# Side-chain swaps in a minibinder for a CHAT domain-containing protein

Our target is a CHAT domain-containing protein from Flavobacterium.

Target sequence: MSIANLYDKNIFCLEGDWESDLRKKSSVQSALQLLEANLEIATIYKTCSTYEEFCNRLFTLTRDKRIYKKYSIIYLAFHGRKNKIQIGDDHYTLDQIGNQFENVLQDKILHFGSCKTLFIEEKKAMEFLHKTGALAISGYAKNIDFISSTVFDVLYFEMCQNYVEMEAIERNMLKNYKELCEALDFKIYY

Starting binder: MPSSSSRGGPPPSPRAYRAAVVHAARLVIAASRTSEDAARNLLDSLSDDELRDVLEEVRRLRRQ

In silico complex, binder last:
């Protein structure tokens, strides 16, 4: 058995359009670059400006499990609000996304890098997991700032590389990064 | 007023901000050993105040 890379979870990222200042260079690419530099994992990064692109790219990832088998983390970097992400000009609820990807997200960890998307009741999260087959969803229940959320996303994805069980990942995030977990209202459901 | 910018939300508490700065500095130091571009791109994405705070922490950690 190889000692190295037993737990590697590569990252597939879709990033939407931010309505930020045109002078800003903010994007989640810096988080992916840090992960590649620090952990030797692979990432796929695609911009995503429409719901059609969102669906097509996720279906491509999940349909051919042999090609993309190591891409266990789906990183969704979109504007958010309670129970929703913004893709293009429209907002989509977790229910709408769950209906679209019924039984398609087996063994995937979906991380919502967006404000307030997981300001939801546990029952709604569990319904999403059951409908889609996802291993977990994670994200934030309040508005988040760039430095805290970018740093936390990297720390979370690093922790995902250290454990097979989502329970262990959650426990160690709370143990090691309590202040950030509380400030961002980090949520994880599995 | 709804915000459509998830990355432009309100600043964290002072304690959470300090934690973010400390961890950012550690990530920059680790990344700079293997990819100066990755470290630079994070630093370029920071506001002037955030950048100053992170660079001060980088200097502090390197003196230890």
């Amino acid at each position: 058995m190889s000692i190295a890379n037993l737990y590697d979870k590569n990252i597939f990222c879709l990033e939407g359009d931010w309505e930020s200042d045109l002078r800003k260079k903010s994007s989640v690419q810096s988080a992916l670059q840090l992960l590649e530099a620090n952990l030797e994992i692979a990432t796929i990064y695609k911009t995503c400006s429409t719901y059609e692109e969102f669906c097509n790219r996720l279906f491509t990832l999940t349909r051919d499990k042999r090609i993309y088998k190591k891409y266990s983390i789906i990183y969704l970097a979109f504007h958010g609000r309670k129970n929703k992400i913004q893709i293009g000009d429209d907002h989509y609820t977790l229910d709408q996304i769950g209906n679209q990807f019924e039984n398609v997200l087996q063994d995937k960890i979906l991380h919502f890098g967006s404000c307030k998307t997981l300001f939801i009741e546990e029952k709604k999260a569990m319904e999403f997991l059951h409908k889609t087959g996802a291993l977990a969803i994670s994200g934030y229940a309040k508005n988040i700032d760039f430095i805290s959320s970018t740093v936390f996303d990297v720390l979370y994805f690093e922790m995902c590389q250290n454990y097979v069980e989502m329970e262990a990942i959650e426990r160690n995030m709370l143990k090691n990064y309590k202040e950030l977990c509380e400030a961002l209202d980090f949520k994880i459901y599995y | 007023m709804p915000s459509s910018s998830s990355r432009g939300g309100p600043p964290p508490s002072p304690r959470a901000y300090r934690a973010a700065v400390v961890h950012a500095a550690r990530l920059v130091i680790a990344a700079s050993r293997t990819s100066e571009d990755a470290a630079r791109n994070l630093l370029d994405s920071l506001s002037d105040d955030e950048l100053r705070d992170v660079l001060e922490e980088v200097r502090r950690l390197r003196r230890q």

Every structure and binding effect here is computed, and none is measured.

## Trial 1: Ala30→Arg

We begin in the binder's first helix with Ala30→Arg, and computed binding goes up. Alanine only grazes the target's Asn38, whereas arginine rests against it and forms a salt bridge with target Glu158. Reach, charge or both could be helping. This becomes the baseline, the design we build on and compare against.

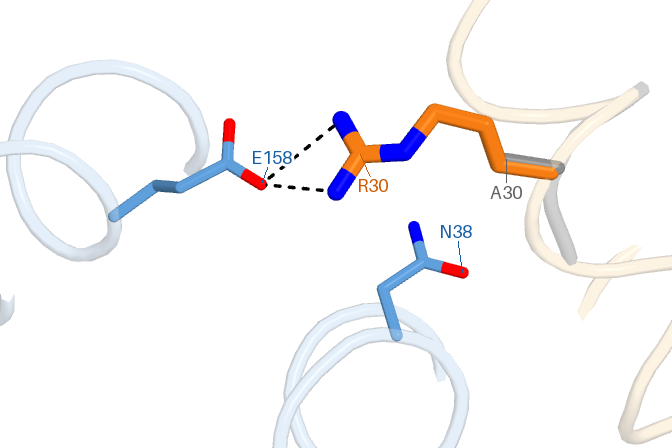
Ala30→Arg beside target Asn38 and Glu158, with the old side chain gray, the new one orange and target residues blue. In every panel, a dashed line is a polar contact in that particular model; the discussion ignores those that don't recur across predictions.

## Trial 2: Ser6→Gly

With Ser6→Gly, in the binder's opening loop, computed binding holds about level. Serine lies against the target's His79, while glycine makes a backbone hydrogen bond to target Glu19. Perhaps one contact offsets the other. The baseline stays.

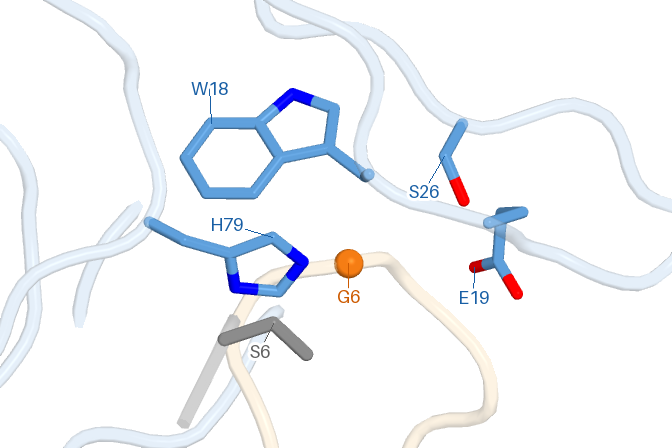
Ser6→Gly near target Glu19 and His79, with the old binder laid onto the new pose.

## Trial 3: Ala20→His

In the first helix, Ala20→His sends computed binding sharply down. Alanine sits against the target's Ser148, and with histidine the binder cannot be reliably placed. The ring is plausibly too big for that space, and we keep alanine.

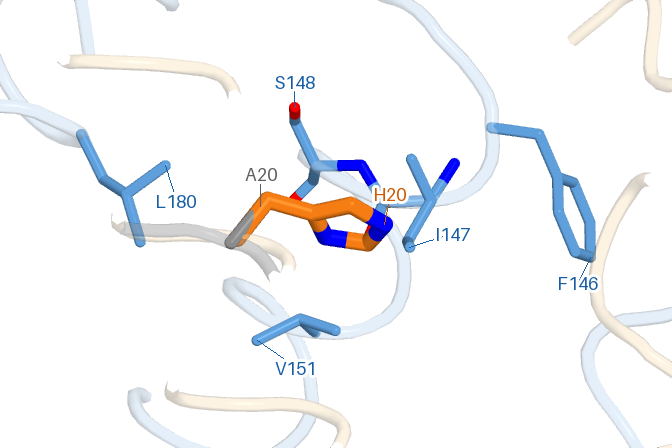
Ala20→His laid onto the earlier pose, near target Ile147, Ser148 and Val151.

## Trial 4: Ser6→Gly and Arg30→Lys

Now take Ser6→Gly together with Arg30→Lys: computed binding goes up. Glycine only brushes the target's Trp18 and His79. Lysine still leans on target Asn38, without the salt bridge to Glu158. Elsewhere, binder Ala20 and Leu46 pick up contacts with target Ile147 and Phe146, respectively.

Since glycine alone changes little, we might suspect lysine, though it may need its partner. Both swaps enter the baseline.

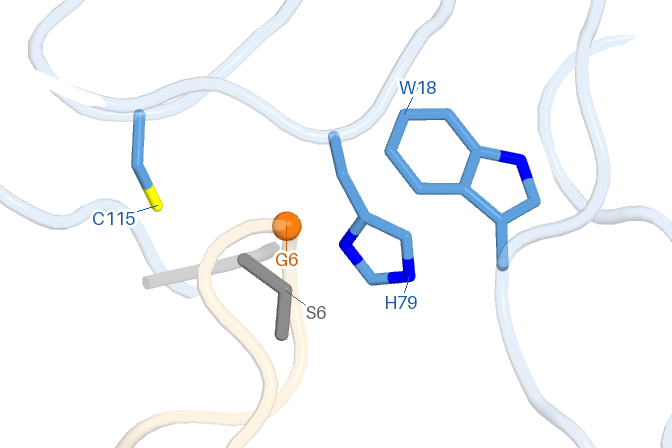
Ser6→Gly near target Trp18, His79 and Cys115.

## Trial 5: Ala19→Asp and His23→Arg

Pair Ala19→Asp with His23→Arg in the first helix, and computed binding goes far down. In the baseline, alanine skims the target's Leu180 and histidine nestles against its Leu155 and Tyr177. The variant has no dependable placement. Charges probably suit this largely hydrophobic patch poorly, but we cannot separate the two swaps. Neither is kept.

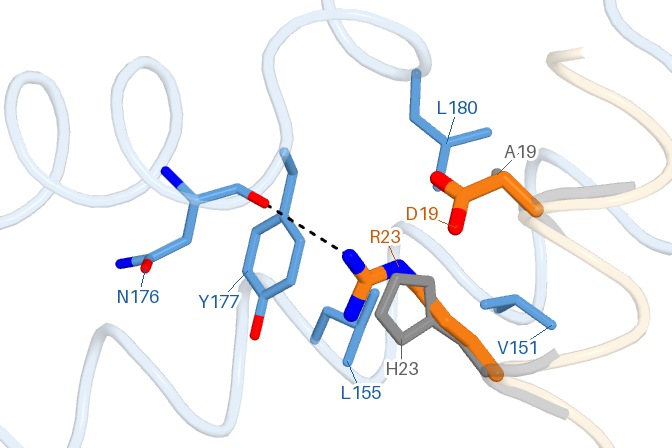
Ala19→Asp and His23→Arg with target Leu155, Tyr177 and Leu180.

## Trial 6: Ser13→His

Computed binding goes down with Ser13→His, in the opening loop. Neither side chain holds a steady contact with the target. Binder Ala20 does lose touch with target Ile147, but the contacts offer no direct explanation. Serine stays.

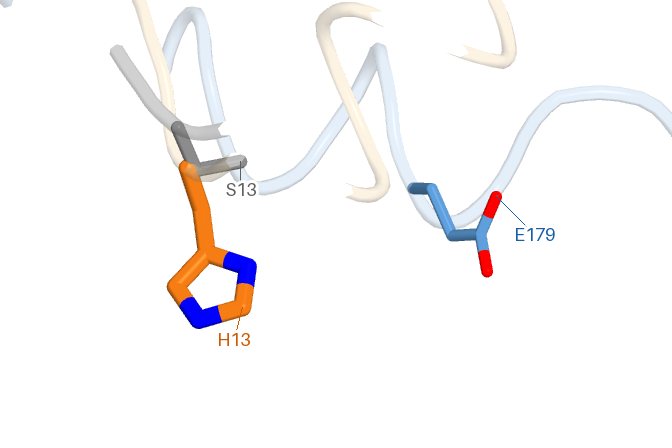
Ser13→His with target Glu179.

## Trial 7: Arg7→Ile

In the same loop, Arg7→Ile brings computed binding down. Consider what arginine does on the target: it hydrogen-bonds to Tyr75 and Ser149, lies against Ile144 and Phe146, and forms a salt bridge with Asp153. Isoleucine retains only the Phe146 contact. Its hydrocarbon side chain cannot supply the polar interactions, which likely explains the drop. We keep arginine.

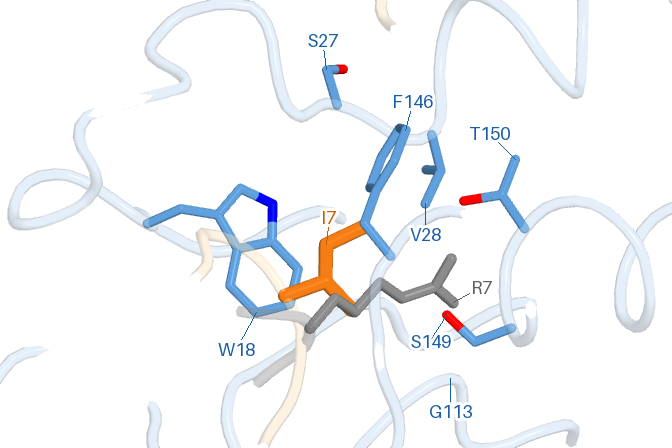
Arg7→Ile among target Trp18, Phe146, Ser149 and Thr150.

## Trial 8: Pro10→Gln

A little further along the loop, Pro10→Gln takes computed binding down. Both residues make only glancing contact with target Asp145, and binder Gly9 even gains a backbone hydrogen bond to target Ile144. So the contacts don't account for this one. Proline, which stays, may help by stiffening the loop.

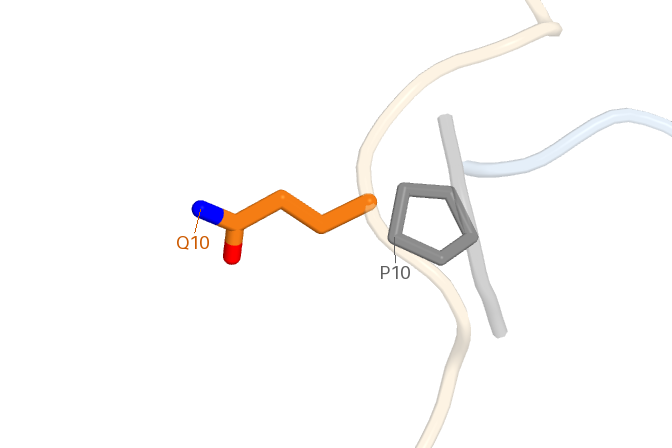
Pro10→Gln, with no target residue close enough to be drawn.

## Trial 9: Lys30→Ser

Back in the first helix, we try Lys30→Ser, and computed binding goes steeply down. Serine hydrogen-bonds to the target's Asn38 in place of lysine's packing, while binder Ala20 and Leu46 lose their contacts with target Ile147 and Phe146. Recalling alanine and arginine here, we can infer a preference for a long, positively charged side chain. Lysine remains.

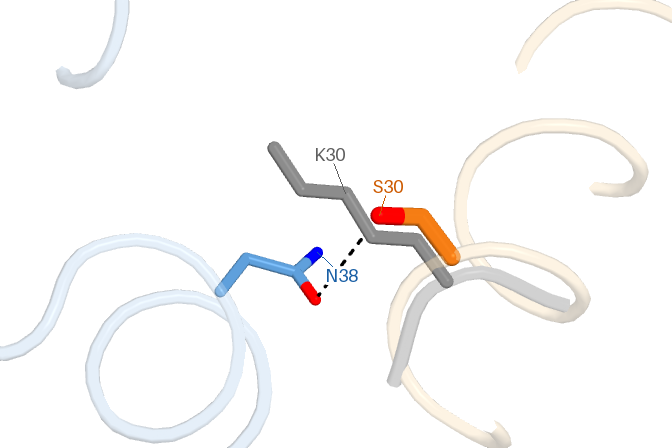
Lys30→Ser beside target Asn38.

## Trial 10: Leu42→Phe

Turning to the second helix, Leu42→Phe moves computed binding up. Leucine contacts the target's Leu34, while phenylalanine spans both its Leu34 and Ser30. Binder Ser45 also gains a hydrogen bond to that serine, although binder Ala20 slips away from target Ile147. The broader ring seems to cover this surface better, and it joins the baseline.

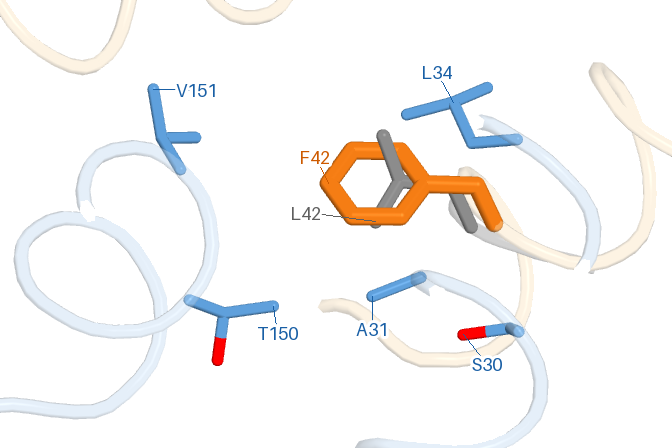
Leu42→Phe among target Ser30, Leu34 and Val151.

## Trial 11: Ala24→Gly

What about Ala24→Gly in the first helix? Computed binding is about the same. Alanine lightly touches the target's Ile147 and Val151, and glycine only the latter. Binder Ala20 regains target Ile147 as binder Phe42 loses target Ser30, possibly an even trade. The baseline stands.

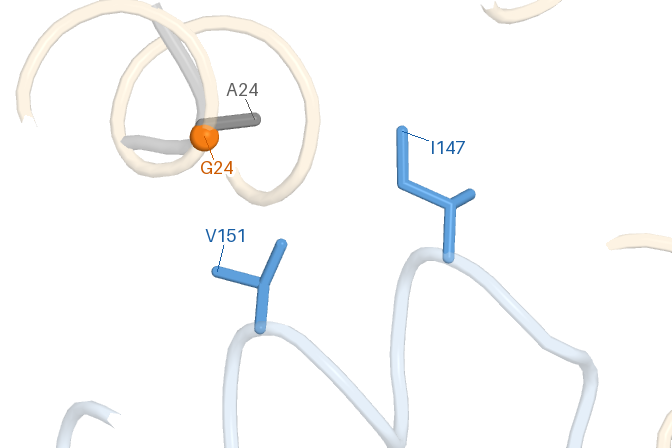
Ala24→Gly near target Ile147 and Val151.

## Trial 12: Ala19→Val and Ala24→Gly

Combining Ala19→Val and Ala24→Gly in that helix leaves computed binding roughly unchanged. Valine rests on the target's Leu180, as alanine does in this baseline, and glycine again grazes target Val151. With much the same contacts, neither swap is carried forward.

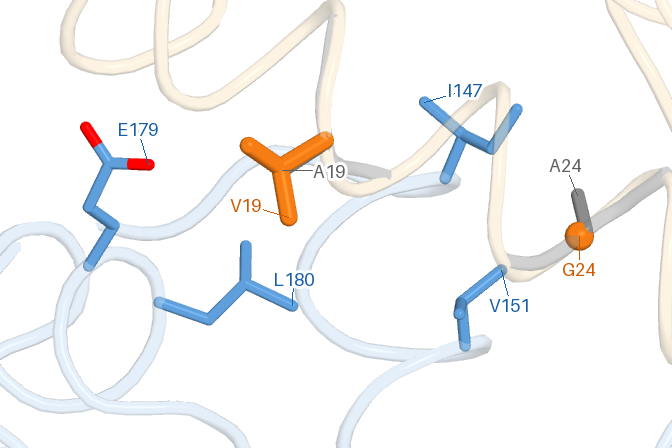
Ala19→Val and Ala24→Gly with target Ile147, Val151 and Leu180.

## Trial 13: Ser5→Gly and Leu46→Met

Two loop swaps, Ser5→Gly and Leu46→Met, leave computed binding about where it is. Glycine gives up serine's contact with target His79 but keeps the backbone hydrogen bond to target Gly80 and adds one to Cys115. Methionine holds target Ile147 without leucine's contact to Phe146, and binder Ala38 loses target Gln33. Gains and losses may cancel, and we keep the baseline.

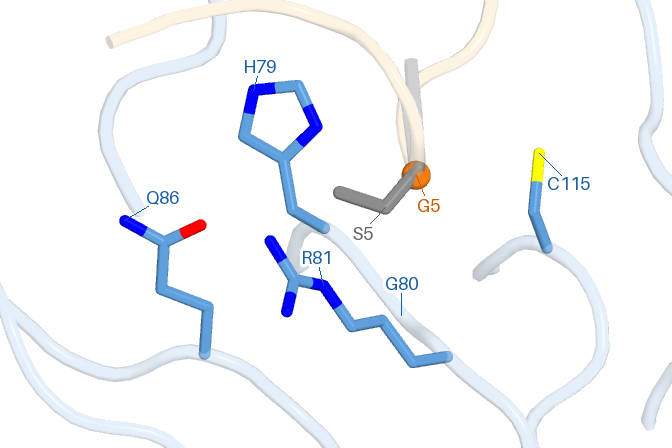
Ser5→Gly near target His79, Gly80 and Cys115.

## Trial 14: Glu50→Met and Val54→Tyr

In the third helix, Glu50→Met with Val54→Tyr drives computed binding a long way down. Methionine preserves the contact with target Ile147 and removes a negative charge near target Asp145, which sounds helpful. But tyrosine finds no stable partner, where valine brushes that same isoleucine.

Binder Pro12 and Tyr17 also lose target Ala183 and Ile147, though binder Gly9 gains a backbone hydrogen bond to target Ile144. The pair may disturb how the binder sits. We cannot blame either alone, and both are dropped.

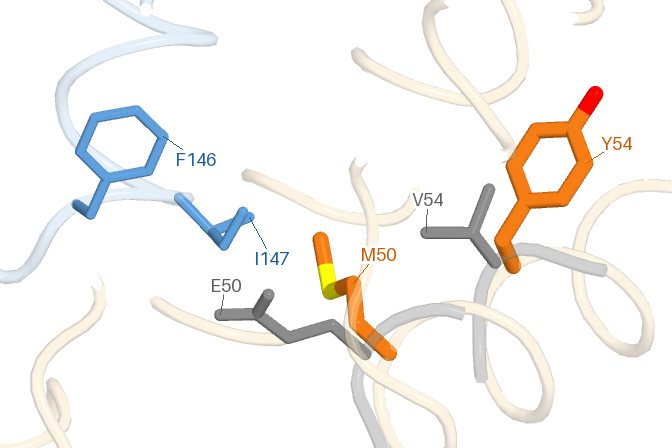
Glu50→Met and Val54→Tyr with target Phe146 and Ile147.

## Trial 15: Ala19→Val

On its own, Ala19→Val leaves computed binding essentially level. Either residue reaches from the first helix to the target's Leu180, so valine's extra bulk apparently adds little. Alanine stays.

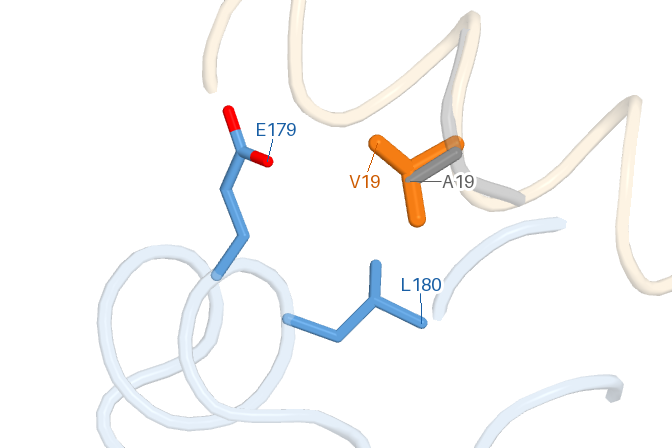
Ala19→Val beside target Glu179 and Leu180.

## Trial 16: Gly9→Leu

With Gly9→Leu in the opening loop, computed binding hardly moves. Glycine skims the target's Ile144 and Asp145, while leucine settles against its Asn143. Binder Gly6 loses its backbone hydrogen bond to target His79, perhaps offsetting the gain. The baseline is unchanged.

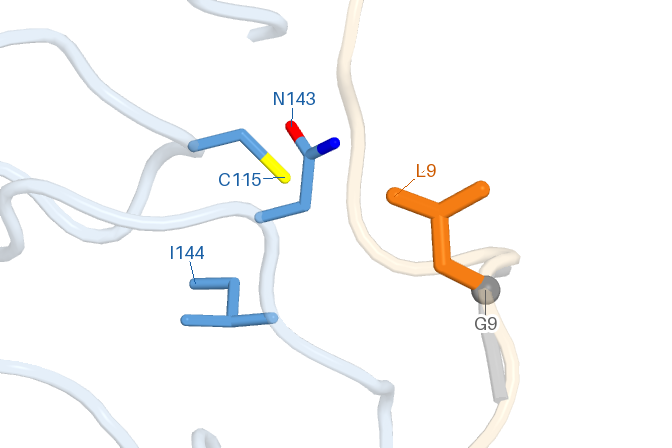
Gly9→Leu near target Cys115, Asn143 and Ile144.

## Trial 17: Gly6→Asn

In the same loop, Gly6→Asn makes no real difference to computed binding. Asparagine lies against target Trp18, replacing glycine's backbone hydrogen bond to target His79. Binder Arg7 loses hydrogen bonds to target Gly113, Phe146 and Thr150, so the loop may have several comparable ways to sit. We retain glycine.

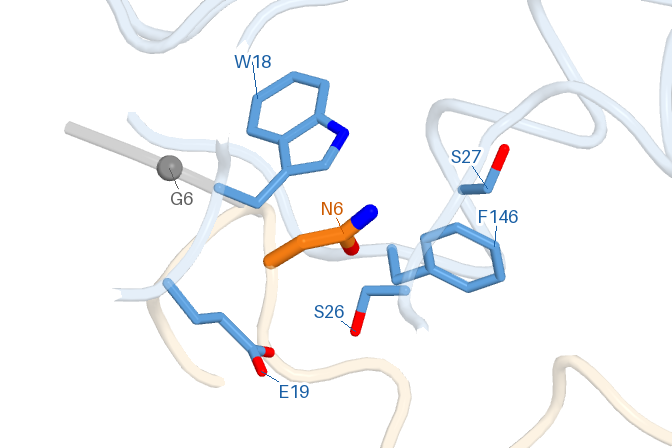
Gly6→Asn near target Trp18 and Phe146, with the old binder laid onto the new pose.

## What this target wants from a binder

The best design carries Ser6→Gly, Ala30→Lys and Leu42→Phe. Its computed binding is far above the start's, and its interface is predicted with confidence.

Final binder: MPSSSGRGGPPPSPRAYRAAVVHAARLVIKASRTSEDAARNFLDSLSDDELRDVLEEVRRLRRQ

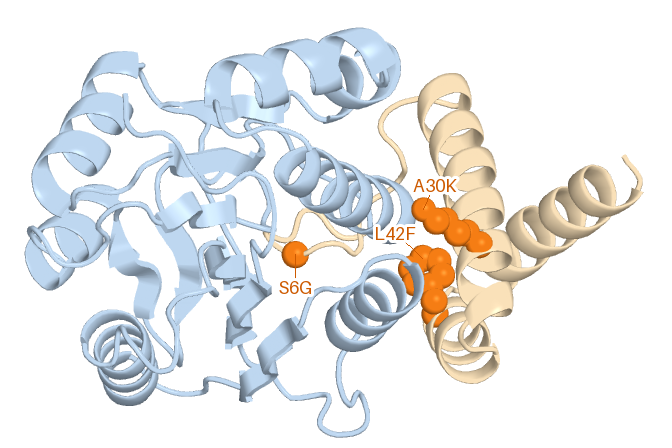
The whole final complex, with the target pale blue, the binder pale orange and side chains that differ from the start as orange spheres.

So what do the predictions favor? At binder position 7, it is arginine, pairing with target Asp153 and lying against Phe146. At position 30, it is a long, positive side chain against target Asn38, with no salt bridge apparently required. At position 42, it is phenylalanine over target Ser30 and Leu34.

Around these, the favored binder keeps a small Ala20 against target Ser148, His23 against target Leu155 and Tyr177, and Leu27 and Leu46 on hydrophobic surfaces. Binder positions 6, 9 and 24 tolerate the swaps tried, and position 19 accepts alanine or valine.

The predictions argue against giving the binder isoleucine at 7, glutamine at 10, histidine at 13 or 20, or serine at 30. They also strongly disfavor two pairs: Asp19 with Arg23, and Met50 with Tyr54.